Mutating a nanobody against a dinitrogenase iron-molybdenum cofactor protein

The starting design was a 119-residue nanobody that sat against helices and neighbouring loops and strands of its target, a dinitrogenase iron-molybdenum cofactor protein from Methanomicrobiales. All structures and binding changes here were computed, not measured.

Target sequence: MMVCVTSKGPGPDDLAEERFGRSPYFLFRDTEGGEWSSVANEFADAAGGVGPRAAQVLIDRGARVLITGNVGGNALAVIQAAGIEIYMYRESGTAGDAFQKFTAGQLKKFA

Starting nanobody: DVQLVESGGGLVQAGGSLRLSCAASGFTFGDYLMYWGRQAPGKGREWVSGINEGGSATAYASSVKGRFTISRDNAKNTLYLQMNNLKPEDTALYYCAKRSNERPGHDYWGQGTQVTVSS

Predicted structure:
Amino acid sequence: MMVCVTSKGPGPDDLAEERFGRSPYFLFRDTEGGEWSSVANEFADAAGGVGPRAAQVLIDRGARVLITGNVGGNALAVIQAAGIEIYMYRESGTAGDAFQKFTAGQLKKFA
Amino acid sequence: DVQLVESGGGLVQAGGSLRLSCAASGFTFGDYLMYWGRQAPGKGREWVSGINEGGSATAYASSVKGRFTISRDNAKNTLYLQMNNLKPEDTALYYCAKRSNERPGHDYWGQGTQVTVSS
């Protein structure tokens, strides 16, 4: 299944980002294998509407899981309606570290 | 046993409309997030639209936004997809799905209903 991790940079060795809507990058990896991919968040600095627009990026990339530190209410509604499960990562670590903890069952489900 | 039975598919000309239904049984329907997916010939499954437990929040794939409307009737244990302004690229097997809240990525799917849009 496709997993999204919010990240400060474009690679799995970059630090995870706690913010969802203003995350600089969204990283994607399938739990069944394959390469990491990344999408720069064009709307990270927008005046508003950042959460729902970020959620649409996840939808269009086929994500089934989101790993992040915080999700605003407007983004949350869209993500939940899309059936994307949210897991919490609020530690110091890389996007790759967050993904490994998810696959090990070590992250708490947000909602 | 969880059962999801789709209906309402058929052959329709481009620009036409169809309404799909999904009858659910074997679980408390109103406690679960539901969605529609589709699979075109020779392609992988595509998520189309989802709806939360109470029906207050919906989401759509960009390819169908503005044309398709998801809804649910929890009293009748039924999920709906109103499809308007259909295009040939909407041709697919449409299936409804129930999200598992306990295990990530462990969804339950129906057998699907065929939608064919002629040009």

Residues are numbered sequentially along each chain, not by an antibody scheme. The binder's Leu33 in CDR1, Trp47 in the framework, and Ala57 and Ala59 in CDR2 gathered around the target's helix end, from Ala77 to Gly83. Framework residues Tyr60, Ser62 and Lys65 hydrogen-bonded to target Gln56. In CDR3, Arg99 lay against target Gly83 and Glu85, Pro104 rested on target Met1, Tyr87 and Phe102, and Asp107 formed a salt bridge with target Arg64. This design was the first baseline, meaning the best design so far, from which each mutant was made and against which it was judged.

The CDR2 mutation N52S left predicted binding about unchanged. Asparagine had only grazed target Ala81, and serine did likewise, so one small polar group replaced another to little effect. A new hydrogen bond from the binder's Gly105 backbone to target Glu85 brought no evident benefit, and the baseline stayed.

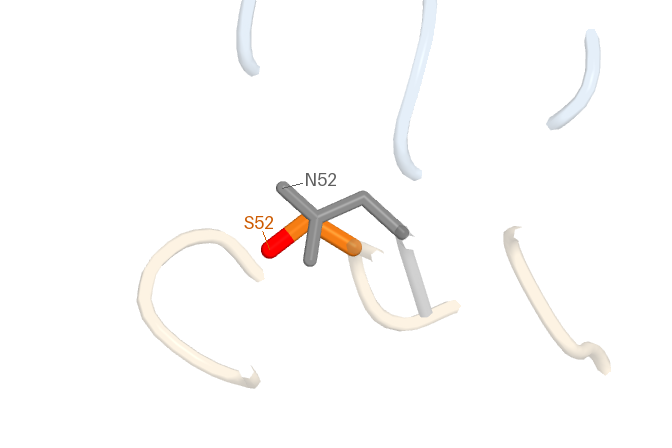
N52S, with the old side chain gray and the new one orange; target residues, blue in close-ups, are too distant to be drawn here. Only one of the repeated predictions is pictured each time, with dashes for its possible hydrogen bonds; the text goes by what most predictions agree on, which may be fewer bonds.

S100D, in CDR3, also made no real difference to predicted binding. Serine and aspartate both made only glancing contact with target Glu85, probably too little for the added negative charge to matter. The binder kept Ser100.

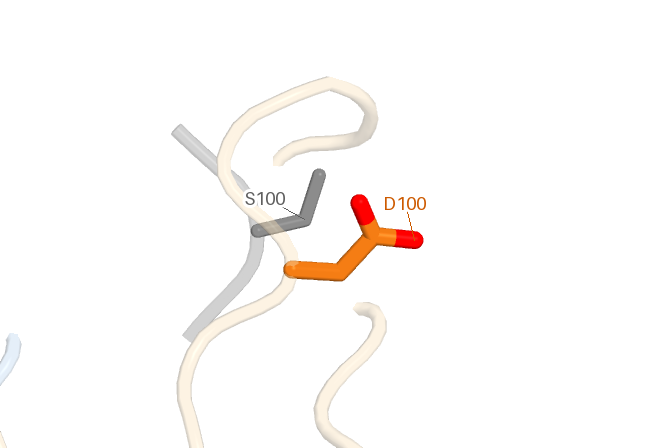
S100D, with no target residue near enough to be drawn.

N52R was predicted to improve binding. Where asparagine had brushed target Ala81, arginine lay against target Gln80 and Ala81 and hydrogen-bonded to Gln80. Its long, flexible chain apparently let it settle along the helix surface. The binder's Ser62 also gained a backbone hydrogen bond to target Asp60. This mutant became the baseline.

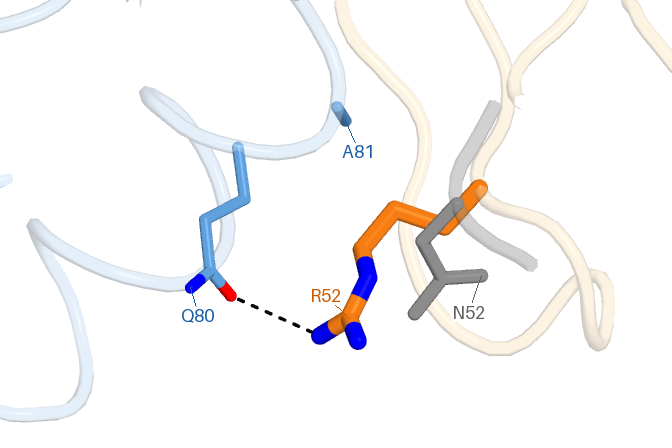
N52R beside target Gln80 and Ala81.

The CDR3 mutant R99D was expected to be a much weaker binder and was discarded. Arginine had sat near the like-charged target Arg64, which might seem to favor an acid, but it had also rested on target Gly83 and hydrogen-bonded to its backbone. Aspartate may have been too short to replace it, although the mutant could not be placed reliably enough to tell.

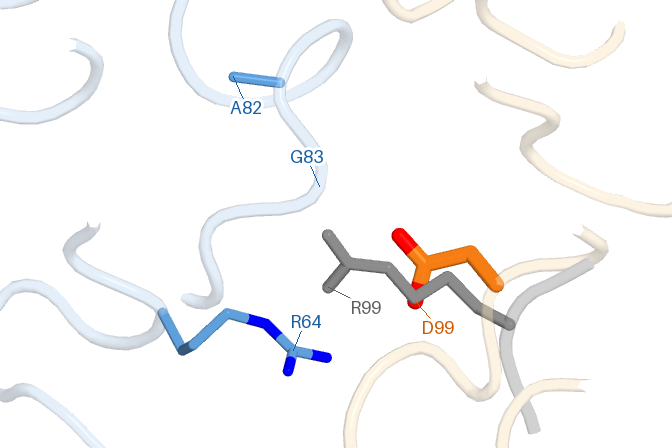
R99D laid onto the earlier design's pose, with target Arg64, Ala82 and Gly83.

With R99H, predicted binding was essentially unchanged. Histidine still lay against target Gly83, exchanged the backbone hydrogen bond for one to target Glu85, and removed the close pairing of positive charges. Elsewhere, binder Ala57 lost its packing against target Ala77. Gains and losses may have cancelled, and Arg99 was retained.

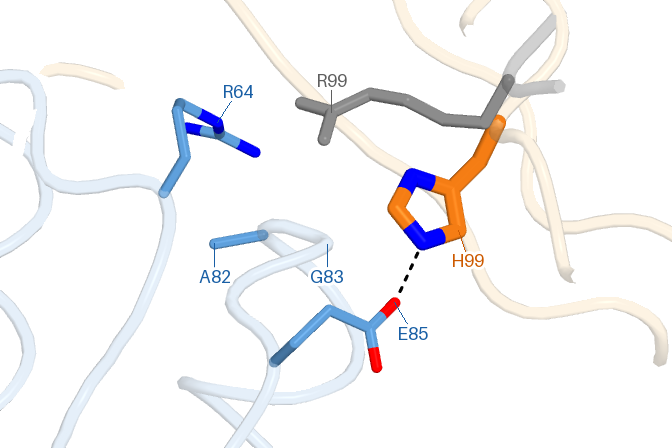
R99H with target Arg64, Ala82, Gly83 and Glu85.

R52Y was predicted to impair binding severely. It removed the arginine that had engaged target Gln80 and Ala81, and no dependable bound arrangement emerged. A broad, rigid ring may not fit where a flexible chain did. The baseline kept Arg52.

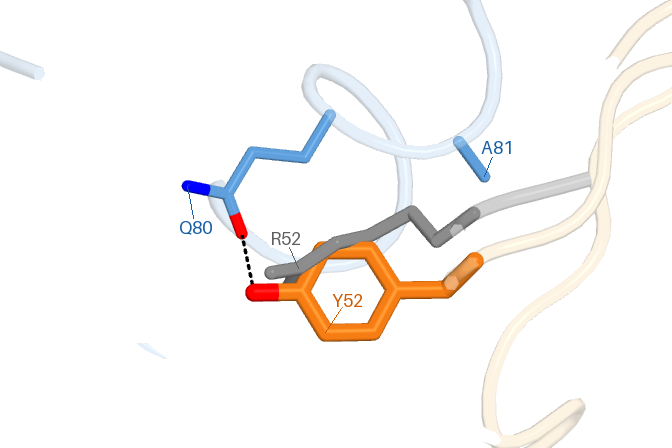
R52Y beside target Gln80 and Ala81.

P104W, in CDR3, improved predicted binding and was carried forward. In the baseline, proline no longer had its starting contacts and merely skimmed target Glu85. Tryptophan reached target Met1 and Thr31, whose nonpolar portions plausibly suited its large ring. The loop's other contacts shifted too: binder Arg103 gained packing against target Tyr87, while binder Arg99 lost its hold on target Gly83.

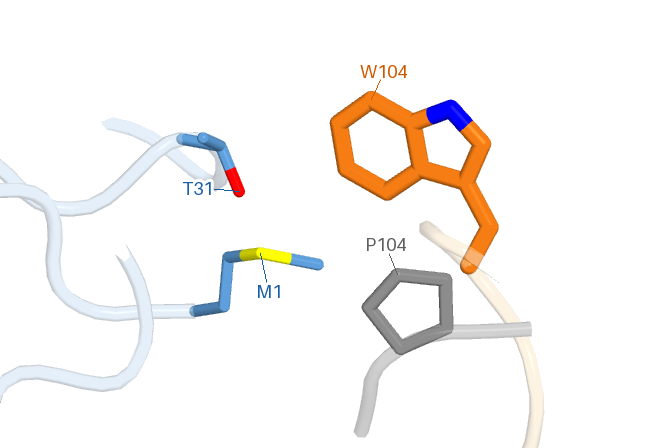
P104W with target Met1 and Thr31, the old binder laid onto the new pose.

Predicted binding was reduced by G50A in CDR2. Glycine had lightly touched target Ala81, and the added methyl group pressed on target Ala82. However, binder Leu33 lost its packing against target Ala81 and Gly83, and the hydrogen bond from binder Arg52 moved to the backbone of target Gln80. Even one methyl seemed to disturb the neighbouring fit, so glycine stayed.

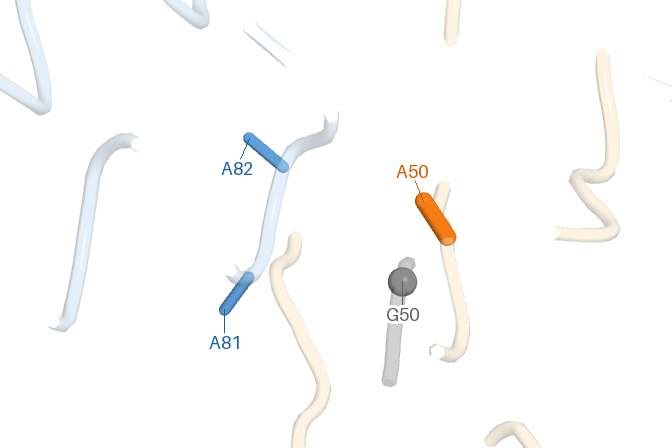
G50A beside target Ala81 and Ala82.

The R52T mutant was expected to bind about as well as the baseline. Threonine preserved the packing against target Gln80 and Ala81 without arginine's hydrogen bond. Since asparagine and serine had lacked that packing, it probably mattered more here than the bond or the charge. Arg52 remained in the binder.

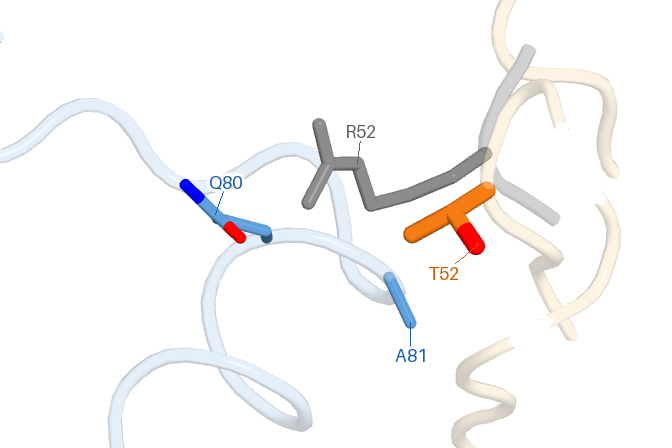
R52T beside target Gln80 and Ala81.

R103Y, in CDR3, was predicted to impair binding and was not kept. Arginine had lain against target Tyr87 and Phe102, hydrogen-bonding to the former and to the backbone of the latter. Tyrosine retained only the packing against target Tyr87, so it apparently gave up useful interactions without finding replacements.

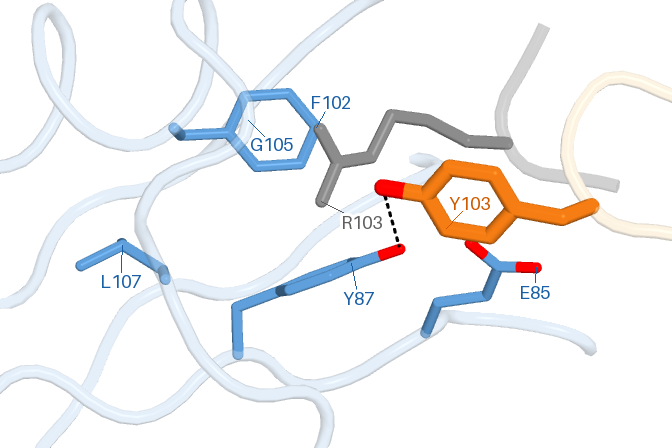
R103Y with nearby target residues, including Glu85, Tyr87 and Phe102.

The CDR2 mutant A57M was expected to be a weaker binder. Alanine had been only marginally in contact with target Ala77 and Ala81, whereas methionine packed against Ala77. The contacts did not explain the loss, and the baseline kept its alanine.

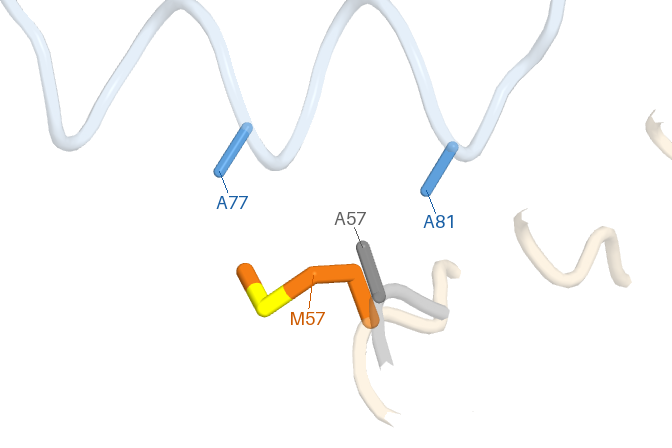
A57M beside target Ala77 and Ala81.

Predicted binding was improved by R103I. Isoleucine gave up arginine's contacts with target Tyr87 and Phe102 and nestled instead among target Met1, Arg64, Val65 and Glu85. Charged residues have nonpolar stems, and together with methionine and valine these may have offered a good seat for a branched hydrophobic side chain, one that tyrosine had not occupied. The mutant became the baseline despite losing the salt bridge from binder Asp107 to target Arg64.

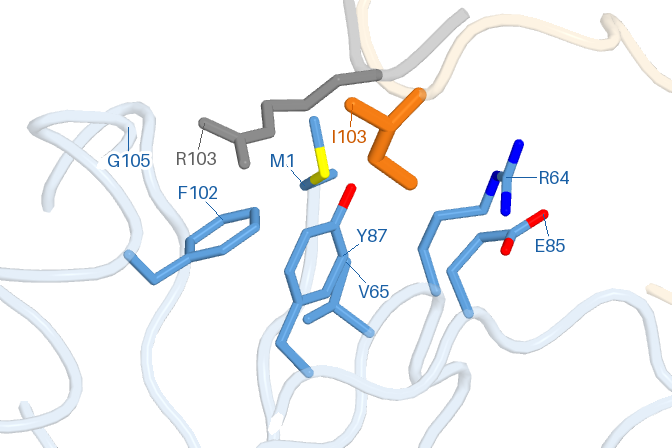
R103I with target residues including Met1, Arg64, Val65, Glu85, Tyr87 and Phe102.

L33I, in CDR1, had little effect on predicted binding. Leucine had rested on target Ala81 and Gly83, and isoleucine kept only the Gly83 contact. A hydrogen bond gained between the backbones of binder Ile51 and target Ala81 may have compensated. Leucine was retained.

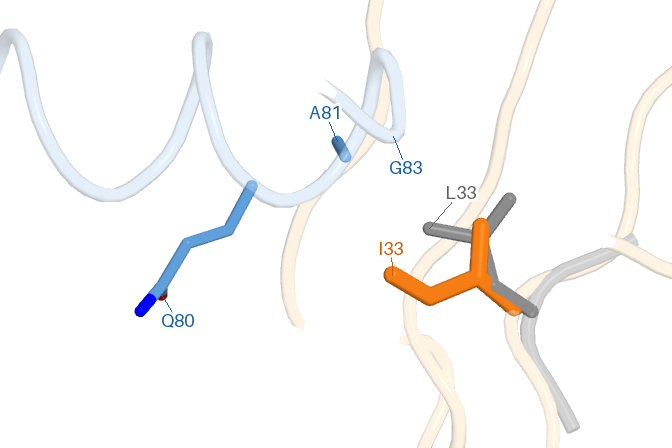
L33I with target Gln80, Ala81 and Gly83.

G50R was predicted to impair binding greatly and was dropped. Glycine had just reached target Ala81, but with arginine there the nanobody had no trustworthy position on the target. Taken with G50A, this suggested that the target helix passed too close to leave room for a side chain.

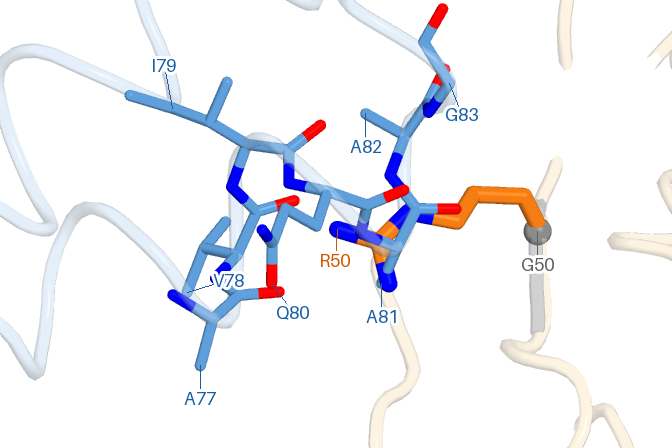
G50R laid onto the earlier design's pose, with target residues Ala77 through Gly83.

With R99S, predicted binding was sharply reduced, so arginine stayed. By now binder Arg99 leaned on target Arg64 despite their shared charge, while the serine mutant's placement was too uncertain to interpret. Aspartate and serine had both fared badly and histidine had been tolerated, which pointed to a need for bulk more than for a particular charge.

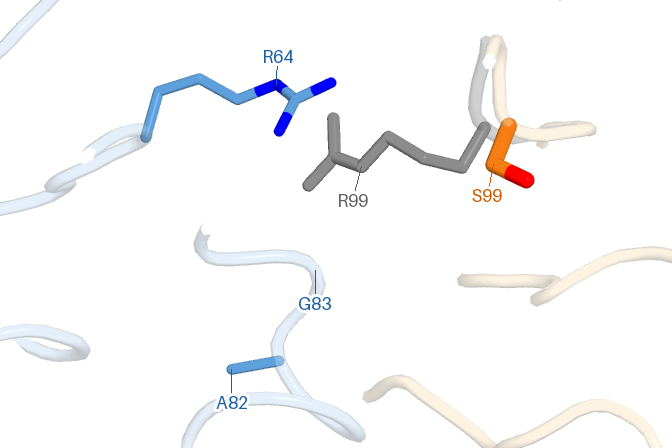
R99S laid onto the earlier design's pose, with target Arg64, Ala82 and Gly83.

The W104G mutant was expected to bind more weakly. Tryptophan had covered target Met1, Thr31 and Phe102, whereas glycine made no lasting contact, and binder Ile103 also lost its packing against target Arg64. The ring therefore seemed both to supply contact surface and to steady its neighbour. It was kept.

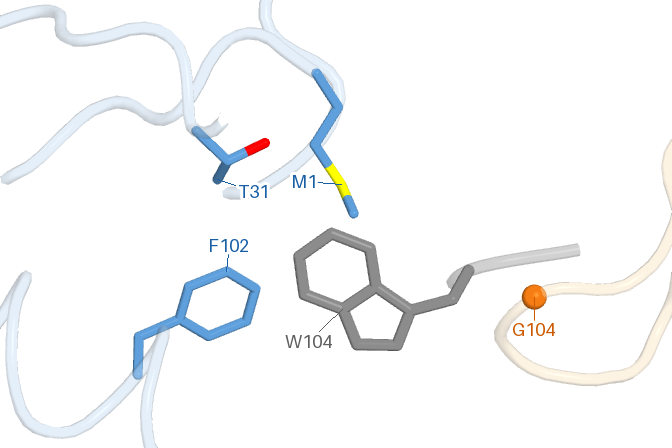
W104G with target Met1, Thr31 and Phe102.

S56D, in CDR2, was predicted to improve binding and entered the baseline. Neither serine nor aspartate touched the target consistently, but binder Arg52 gained packing against target Ala77. The acid may have helped orient that arginine, although the contacts did not establish such an indirect effect.

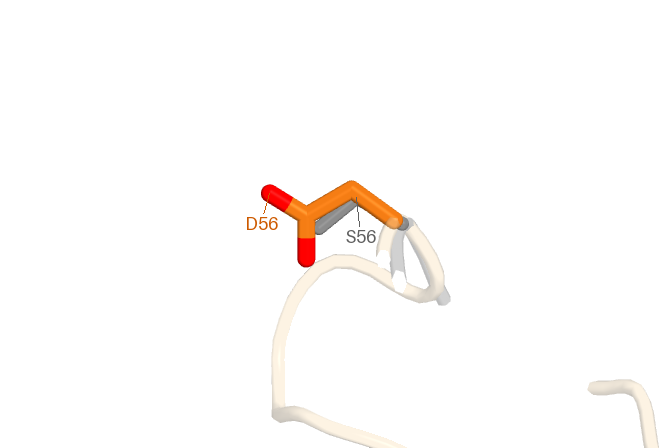
S56D, with no target residue near enough to be drawn.

R52Y, made on this newer baseline, greatly reduced predicted binding. Arginine had stretched across target Ala77, Gln80 and Ala81 and hydrogen-bonded to Gln80, while tyrosine kept only the Gln80 packing. Because threonine had managed without the hydrogen bond, the ring's poor fit along the helix was the likelier cause. The mutation was discarded.

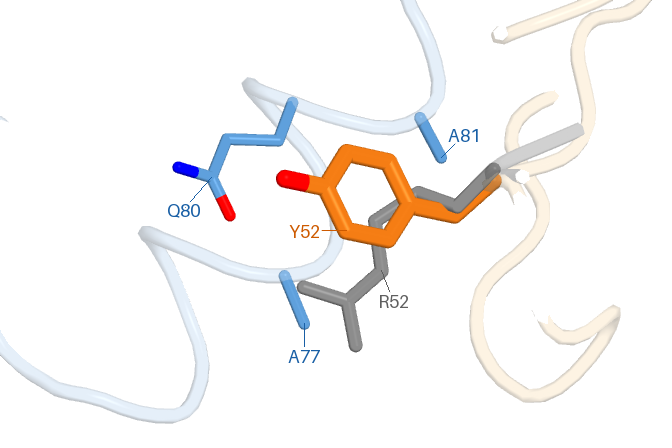
R52Y with target Ala77, Gln80 and Ala81.

The best design overall carried N52R, S56D, R103I and P104W. It was expected to be a much stronger binder than the starting nanobody, and its interface was predicted with confidence.

Final nanobody: DVQLVESGGGLVQAGGSLRLSCAASGFTFGDYLMYWGRQAPGKGREWVSGIREGGDATAYASSVKGRFTISRDNAKNTLYLQMNNLKPEDTALYYCAKRSNEIWGHDYWGQGTQVTVSS

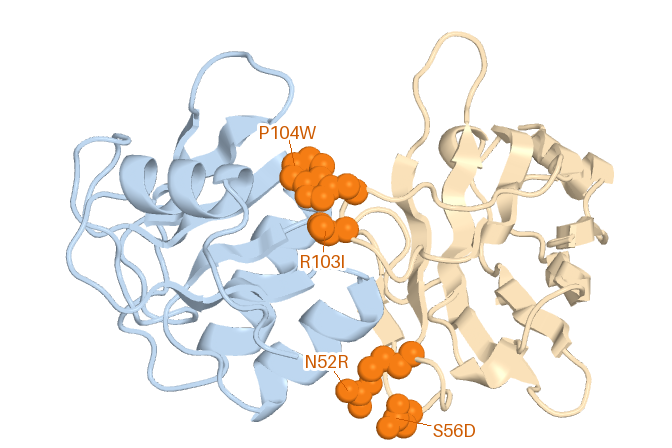
The final complex, with the target pale blue, the binder pale orange, and side chains that differ from the start as orange spheres.

Against this target, the predictions favored a binder that fitted closely around the helix end from Ala77 to Gly83. Binder position 52 needed to pack against both target Gln80 and Ala81, as arginine and threonine did. Nearby binder positions did best with glycine at 50, alanine at 57 and aspartate at 56, while either leucine or isoleucine served at 33. In CDR3, the predictions favored hydrophobic side chains around target Met1, with a branched isoleucine at 103 and a broad tryptophan at 104, along with a sizeable residue such as arginine or histidine at 99. Binder Trp47 and Ala59 against target Ala82, and the framework hydrogen bonds to target Gln56 and Asp60, were present in both the starting and final designs, though they were never tested by mutation.

The predictions disfavored added bulk at binder positions 50 and 57, tyrosine at 52 or 103, short side chains at 99, and removal of the ring at 104. They also cautioned against judging a mutation by a single contact, since added packing could accompany weaker predicted binding, and a lost salt bridge could accompany an improvement.